# Side-chain swaps in an antibody Fv directed at a DUF6514 family protein

The target was a DUF6514 family protein from an uncultured Oscillibacter species, possibly a single domain of it. Its site comprised helical segments and a short connecting loop, with a largely hydrophobic patch beside two aspartates.

Target sequence: MSGNDAHSSGHTYQYELYQMASAGSSSPYGILGRERLGGAWATVAVIAAFSDNREAVMRLAEKCTDLQLSPGQLLDVVSDFIAQESMDAPSRRKRGTQ

Starting antibody Fv: VH: EVQLQQSGAELVKPGASVKLSCKASGYTFKNSIIHWVKQRPGRGLEWIGRIYPGFGLTKYNEKFKSKATLTVDKPSSTAYMQLSSLTSEDSAVYYCAREPLFGDWALDYWGQGTTLTVSS VL: QAVVTQESALTTSPGETVTLTCRSSTGAVTTSNYANWVQEKPDHLFTGLIGGTSNRLPGVPARFSGSLIGNKAALTITGAQTEDEAIYFCALYINRDWVFGGGTKLTVL

Residues are numbered sequentially along each chain, not by an antibody convention. On the target, Leu60, Lys63, Cys64, Leu67, Leu69 and Val77 formed the patch, the loop ran from Gln68 to Ser70, and the aspartates were Asp76 and Asp80. All structures and binding outcomes described here were computed, and none was measured.

## Step 1. Heavy-chain Gly54→Ala

Swapping heavy-chain Gly54→Ala in CDR-H2 reduced predicted binding. Glycine had only grazed target Lys63 and Leu67. Alanine packed against Leu67, but neighbouring heavy-chain Phe55 lost target Leu69, suggesting that even a methyl group disturbed the loop's fit. The starting design was retained.

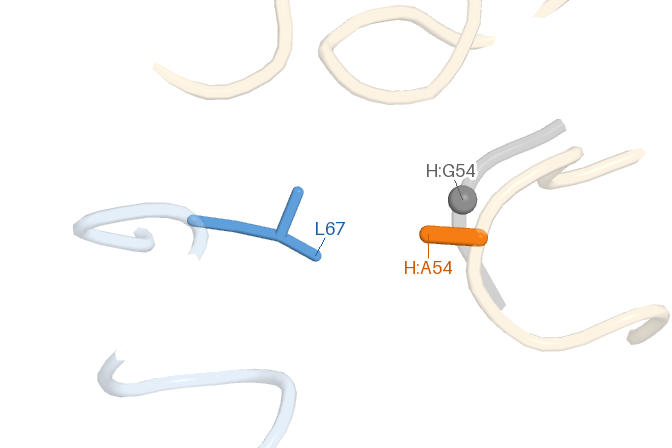
Heavy-chain Gly54→Ala beside target Leu67, with the old side chain gray, the new one orange and target residues blue. Dashes in these pictures mark polar contacts in a single prediction; the description keeps to bonds found in a majority of the models.

## Step 2. Heavy-chain Leu101→Trp and light-chain Arg96→Asn

Together, heavy-chain Leu101→Trp in CDR-H3 and light-chain Arg96→Asn in CDR-L3 caused a large predicted loss. Leucine had rested on target Leu67 and Leu69, whereas tryptophan kept only Leu67. Arginine had formed salt bridges to both target aspartates, but the shorter, neutral asparagine found no stable partner. The Fv also shifted. Either swap could have been responsible, and both were discarded.

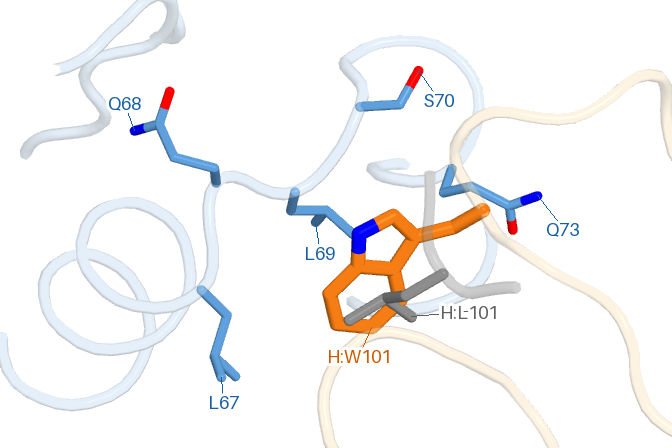
Heavy-chain Leu101→Trp with target Leu67, Gln68, Leu69, Ser70 and Gln73.

## Step 3. Heavy-chain Phe102→Trp

A predicted gain followed heavy-chain Phe102→Trp in CDR-H3. Phenylalanine had brushed target Gln68 and Ser70, while tryptophan packed against Asn4 near the target's amino terminus. The larger ring may have offered more surface at the edge of the site. This variant became the best design so far.

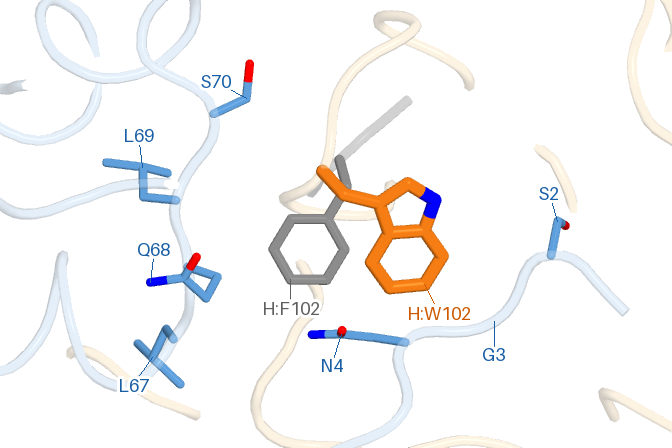
Heavy-chain Phe102→Trp with target Asn4, Gln68, Ser70 and their neighbours.

## Step 4. Heavy-chain Phe55→Tyr, Thr58→Ser and Leu101→Arg

Predicted binding fell sharply with heavy-chain Phe55→Tyr, Thr58→Ser and Leu101→Arg. Previously, Phe55 had covered the target's hydrophobic patch, Thr58 had hydrogen-bonded to target Gln84, and Leu101 had contacted target Leu67 and Leu69. The variant could not be placed reliably, so its contacts were unknown. Bringing a hydroxyl or a charge to nonpolar surface was a plausible cost. None of the swaps was kept.

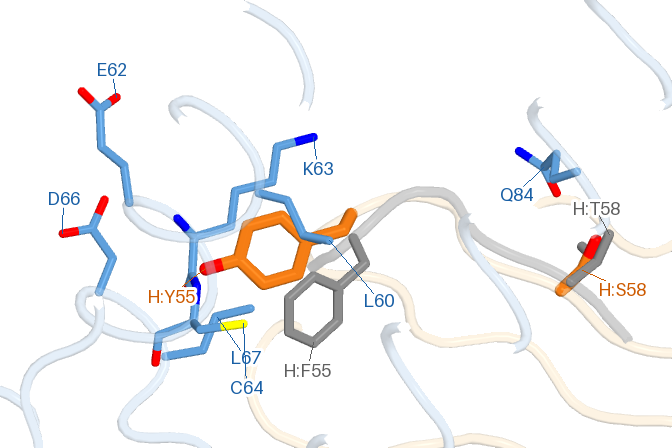
Heavy-chain Phe55→Tyr and Thr58→Ser laid onto the earlier design's pose, with target residues including Leu60, Lys63, Leu67 and Gln84.

## Step 5. Heavy-chain Thr58→Tyr and Trp105→Phe

Heavy-chain Thr58→Tyr in CDR-H2 and Trp105→Phe in CDR-H3 jointly improved predicted binding. Tyrosine kept the backbone hydrogen bond to target Gln84, replaced a side-chain bond to it with packing, and hydrogen-bonded to the backbone of target Lys94. Phenylalanine lay against target Gly72 and Gln73, where tryptophan had been contacting only Gln73.

The pose moved, with heavy-chain Pro100 gaining a backbone bond to target Gln73 and heavy-chain Tyr52 leaving target Val77. Both swaps were carried forward, although their contributions could not be separated.

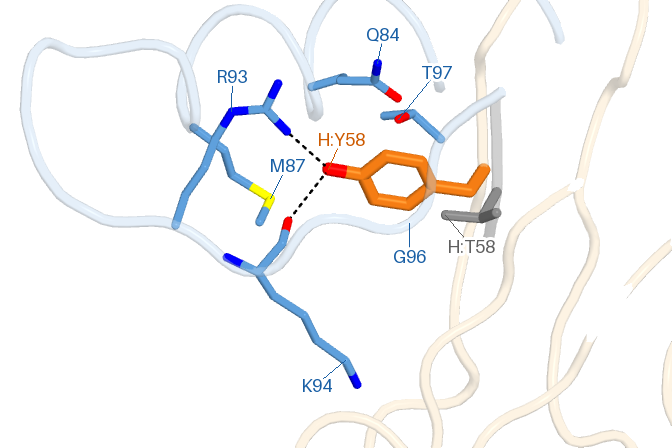
Heavy-chain Thr58→Tyr among target residues including Gln84, Met87 and Lys94.

## Step 6. Light-chain Tyr93→Lys

Light-chain Tyr93→Lys in CDR-L3 left predicted binding essentially unchanged. A salt bridge to target Asp76 replaced tyrosine's hydrogen bond and packing there. Meanwhile, light-chain Arg96 gained packing on Asp76 but lost its bond to that residue's backbone and its salt bridge to target Asp80. These changes may have cancelled out, and the swap was not adopted at this step.

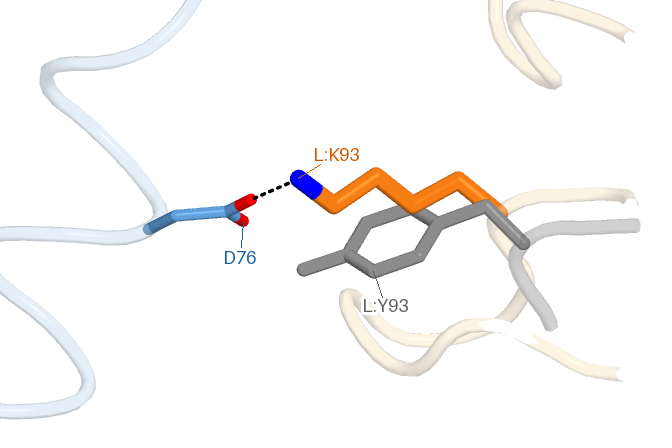
Light-chain Tyr93→Lys beside target Asp76.

## Step 7. Heavy-chain Asn31→Tyr

With heavy-chain Asn31→Tyr in CDR-H1, predicted binding stayed about level. The ring turned a marginal contact with target Leu67 into packing, but heavy-chain Leu57 came away from target Asp80 and Gln84. Contact gained on one side of the site was apparently offset on the other, and asparagine remained.

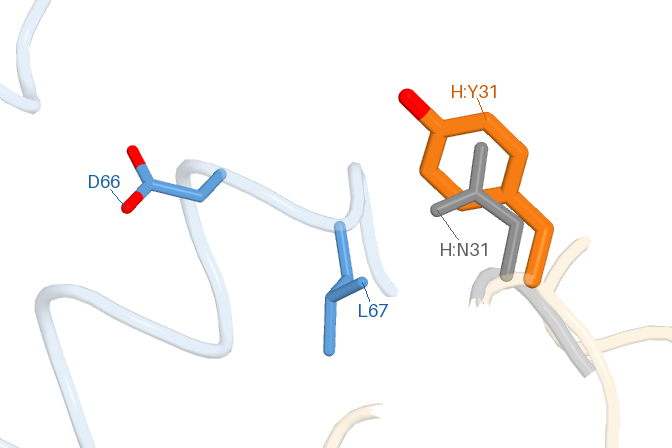
Heavy-chain Asn31→Tyr near target Asp66 and Leu67.

## Step 8. Heavy-chain Tyr52→Glu and Glu99→Ile, light-chain Tyr93→Lys

Combining heavy-chain Tyr52→Glu and Glu99→Ile with light-chain Tyr93→Lys produced a predicted gain. The direct contacts explained it poorly. In CDR-H2, Glu52 gave up tyrosine's hydrogen bond and packing with target Asp80 and placed a like charge nearby. In CDR-H3, Ile99 lost glutamate's hydrogen bond to target Gln73. Lys93 formed a salt bridge with target Asp76, but that swap alone had been neutral.

The benefit may have been indirect. Heavy-chain Arg50 gained packing and a salt bridge with target Asp76, while light-chain Arg96 lost its polar bonds there, and heavy-chain Leu101 added a backbone bond to target Gln73. All three swaps entered the best design so far.

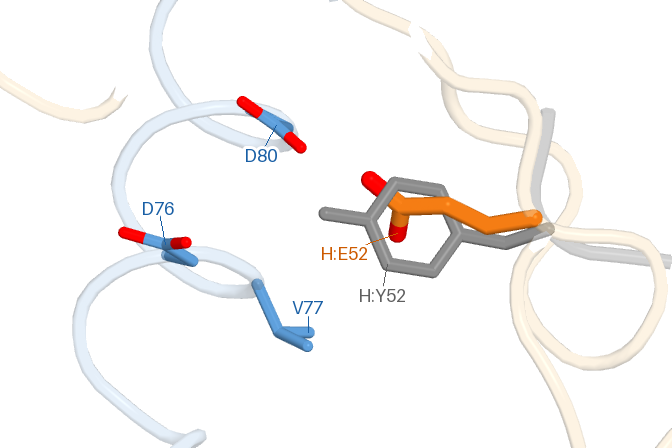
Heavy-chain Tyr52→Glu with target Asp76, Val77 and Asp80.

## Step 9. Heavy-chain Arg50→Tyr

Heavy-chain Arg50→Tyr in CDR-H2 greatly reduced predicted binding. Arginine had paired with target Asp76 and Asp80, whereas tyrosine made no lasting contact. The Fv moved, and other heavy-chain residues lost contacts with target Gln73, Phe81 and Gln84. A positive charge between the aspartates probably anchored the wider interface, and arginine was kept.

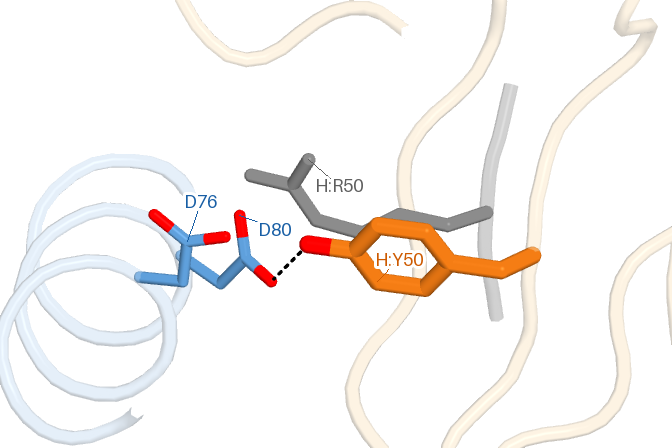
Heavy-chain Arg50→Tyr opposite target Asp76 and Asp80.

## Step 10. Heavy-chain Phe55→Ile, light-chain Tyr34→Ser and Lys93→Tyr

A large predicted loss accompanied heavy-chain Phe55→Ile with light-chain Tyr34→Ser and Lys93→Tyr. In a shifted pose, isoleucine reached only Leu67 and Val77 of the target patch that phenylalanine had spanned. Ser34 in CDR-L1 lost a faint contact with target Gly72, and Tyr93 traded the salt bridge to target Asp76 for a hydrogen bond and packing. Poorer coverage of the patch was a likely but unproven cause. The set was rejected.

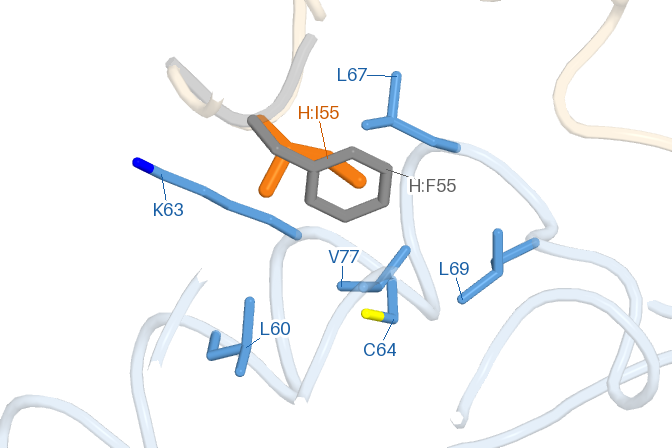
Heavy-chain Phe55→Ile with target Leu60, Lys63, Cys64, Leu67, Leu69 and Val77.

## Step 11. Heavy-chain Tyr58→Thr, Gly103→Asp and Asp104→Thr

Predicted binding was reduced by heavy-chain Tyr58→Thr, Gly103→Asp and Asp104→Thr. Thr58 lost tyrosine's packing and backbone bond with target Gln84. In CDR-H3, Asp103 kept glycine's backbone bond to target Gln73 but not the one to Ser70, while position 104 stayed peripheral. Either lost attachment might have mattered, and the best design so far stood.

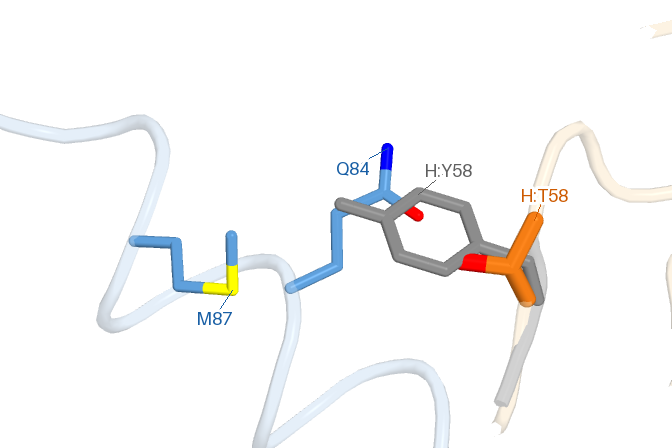
Heavy-chain Tyr58→Thr near target Gln84 and Met87.

## Step 12. Heavy-chain Tyr58→Thr, Ile99→Glu and Trp102→Phe

Restoring three starting residues through heavy-chain Tyr58→Thr, Ile99→Glu and Trp102→Phe gave a large predicted loss. Glu99 recovered its hydrogen bond to target Gln73, but position 102 lost its backbone bond to that residue and position 58 again released target Gln84. Heavy-chain Arg50 also lost its salt bridge to target Asp76. The recovered bond apparently could not compensate, and the reversions were dropped.

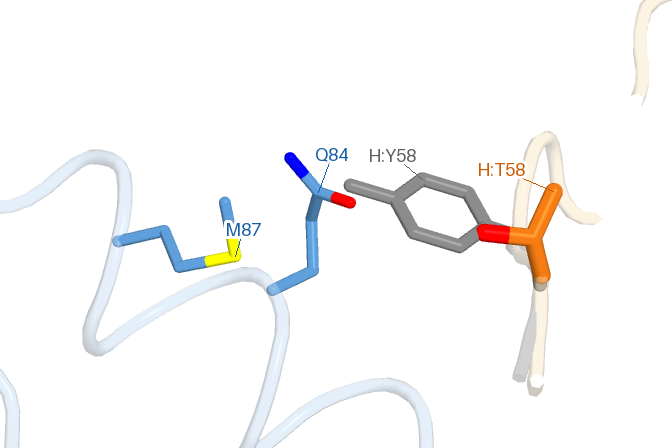
Heavy-chain Tyr58→Thr in this variant, with target Gln84 and Met87.

## Step 13. Heavy-chain Gly54→Leu

After heavy-chain Gly54→Leu, predicted binding was greatly reduced. Leucine packed against target Lys63 and Leu67, which glycine had scarcely reached, yet heavy-chain Arg50 lost its hold on target Asp76. As with alanine, a local contact came with a loss elsewhere. The loop probably depended on the small size or backbone freedom of glycine, which was retained.

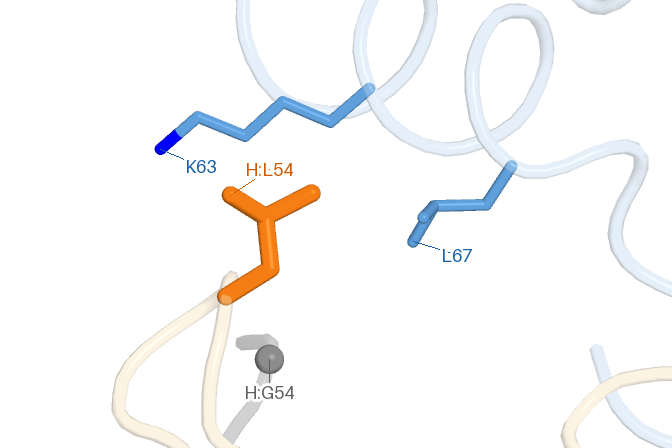
Heavy-chain Gly54→Leu beside target Lys63 and Leu67.

## Step 14. Heavy-chain Phe55→Trp and Gly103→Asn

Pairing heavy-chain Phe55→Trp with Gly103→Asn led to a large predicted loss. Despite its size, tryptophan contacted only Leu60 and Lys63 of the target patch, and heavy-chain Leu57 lost target Val77. Asn103 preserved the backbone bonds to target Ser70 and Gln73. This pointed to an ill-fitting ring at position 55, although that swap was not tested alone. Neither was adopted.

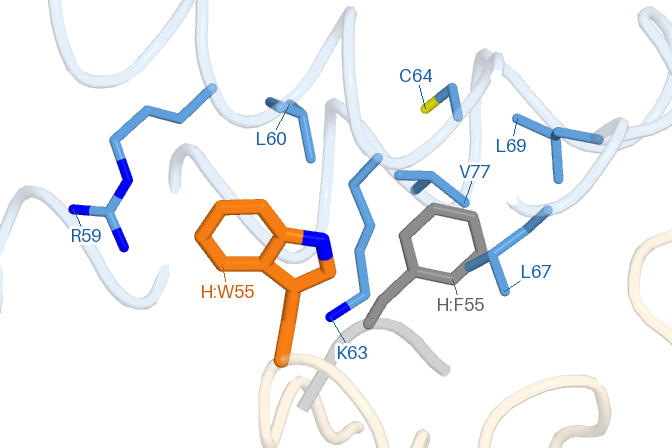
Heavy-chain Phe55→Trp among target residues including Leu60, Lys63, Leu67 and Val77.

## Step 15. Heavy-chain Gly56→Leu and Leu57→His

The adjacent CDR-H2 swaps, heavy-chain Gly56→Leu and Leu57→His, reduced predicted binding. Leu56 kept the backbone bond to target Gln84 and added packing against target Thr97. His57 retained leucine's contacts with target Val77, Asp80 and Phe81 but lost Gln84. Heavy-chain Arg50 also parted from target Asp76, suggesting a less favourably seated loop. Both swaps were set aside.

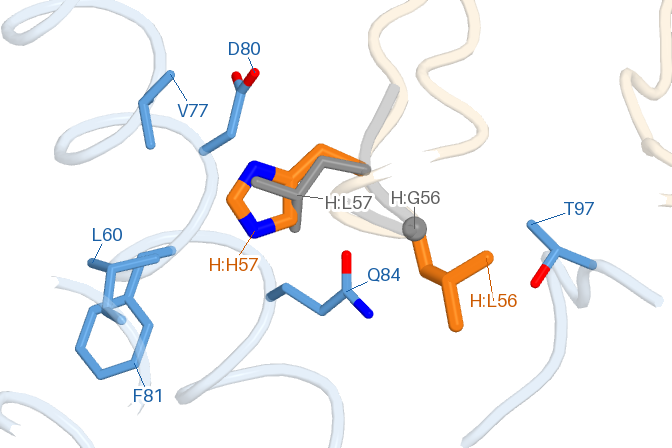
Heavy-chain Gly56→Leu and Leu57→His with target residues including Val77, Asp80, Phe81, Gln84 and Thr97.

## Step 16. Light-chain Arg96→Thr

Light-chain Arg96→Thr made no appreciable difference to predicted binding. Arginine had lain against target Leu75, Asp76 and Ser79, and threonine kept only Asp76. By this stage arginine no longer formed salt bridges with the target, which may explain why its charge was dispensable. The best design so far kept Arg96.

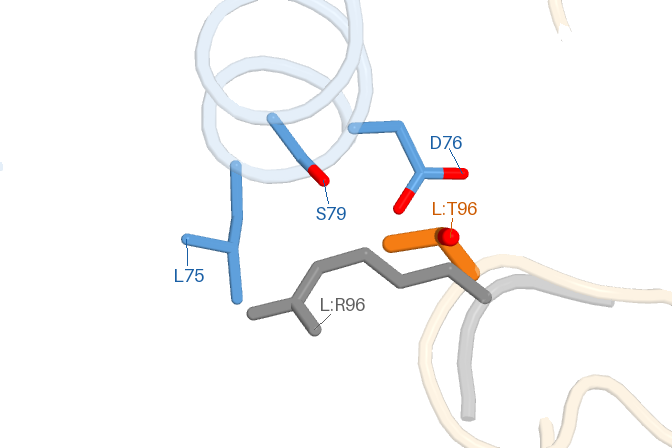
Light-chain Arg96→Thr with target Leu75, Asp76 and Ser79.

## Step 17. Heavy-chain Pro100→Ala and Phe105→Trp

Heavy-chain Pro100→Ala and Phe105→Trp brought a predicted loss. Alanine preserved proline's backbone bond to target Gln73. Tryptophan kept the packing against target Gly72, Gln73 and Asp76 and added a hydrogen bond to the Gly72 backbone. However, heavy-chain Trp102 and Gly103 lost backbone bonds to target Gln73 and Ser70, respectively. Greater flexibility or a bulkier ring may have unsettled CDR-H3, and neither swap was kept.

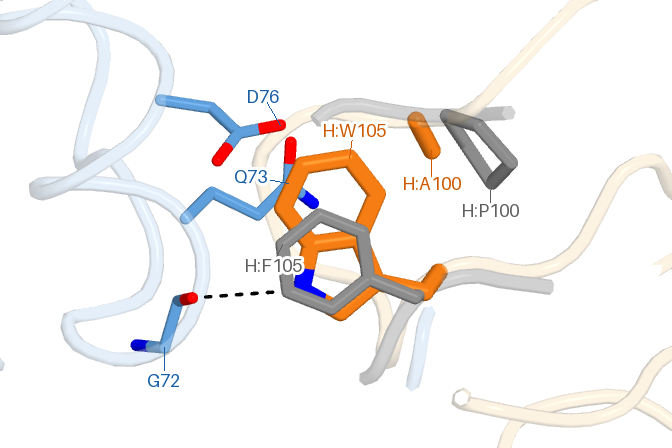
Heavy-chain Pro100→Ala and Phe105→Trp with target Gly72, Gln73 and Asp76.

## The resulting design and the target's preferences

The best design overall came from step 8, with a confidently modelled interface and a large predicted gain over the start. It carried heavy-chain Tyr52→Glu, Thr58→Tyr, Glu99→Ile, Phe102→Trp and Trp105→Phe, plus light-chain Tyr93→Lys.

Final sequence: VH: EVQLQQSGAELVKPGASVKLSCKASGYTFKNSIIHWVKQRPGRGLEWIGRIEPGFGLYKYNEKFKSKATLTVDKPSSTAYMQLSSLTSEDSAVYYCARIPLWGDFALDYWGQGTTLTVSS VL: QAVVTQESALTTSPGETVTLTCRSSTGAVTTSNYANWVQEKPDHLFTGLIGGTSNRLPGVPARFSGSLIGNKAALTITGAQTEDEAIYFCALKINRDWVFGGGTKLTVL

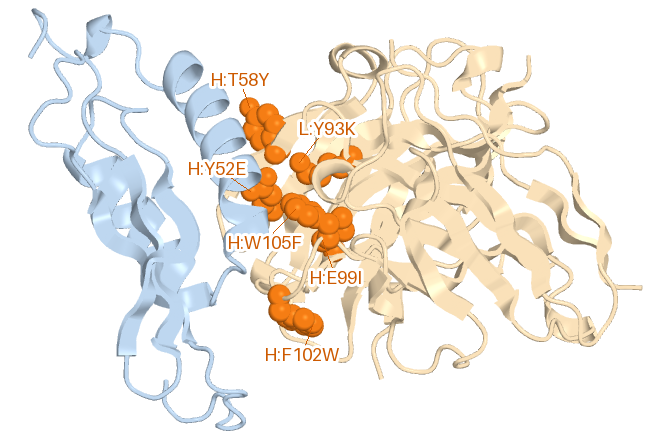
The final complex, with the target pale blue, the binder pale orange and side chains that differ from the start as orange spheres.

The predictions favoured an interface carried mainly by the heavy chain. In CDR-H2, Arg50 supplied a positive charge to target Asp76 and Asp80, Phe55 spread a nonpolar ring across the hydrophobic patch, and Gly56, Leu57 and Tyr58 held the region around target Gln84. In CDR-H3, aliphatic Leu101 covered target Leu67 and Leu69, the backbone from Pro100 to Gly103 engaged target Ser70 and Gln73, and Phe105 lay against the adjoining helix. Tryptophan at heavy-chain position 102 gave the only predicted gain from a single swap, while the other adopted swaps helped as groups. Light-chain positions 93 and 96 were more tolerant, accepting tyrosine or lysine and arginine or threonine, respectively, when tested alone.

The predictions argued against removing the charge of heavy-chain Arg50 or adding a side chain at heavy-chain Gly54. Replacements of heavy-chain Phe55 and Leu101 were also disfavoured, although they were always tested alongside other swaps. Overall, the predictions favoured preserving the paired salt bridges, the coverage of the patch and the backbone hydrogen bonds over adding a local contact at their expense.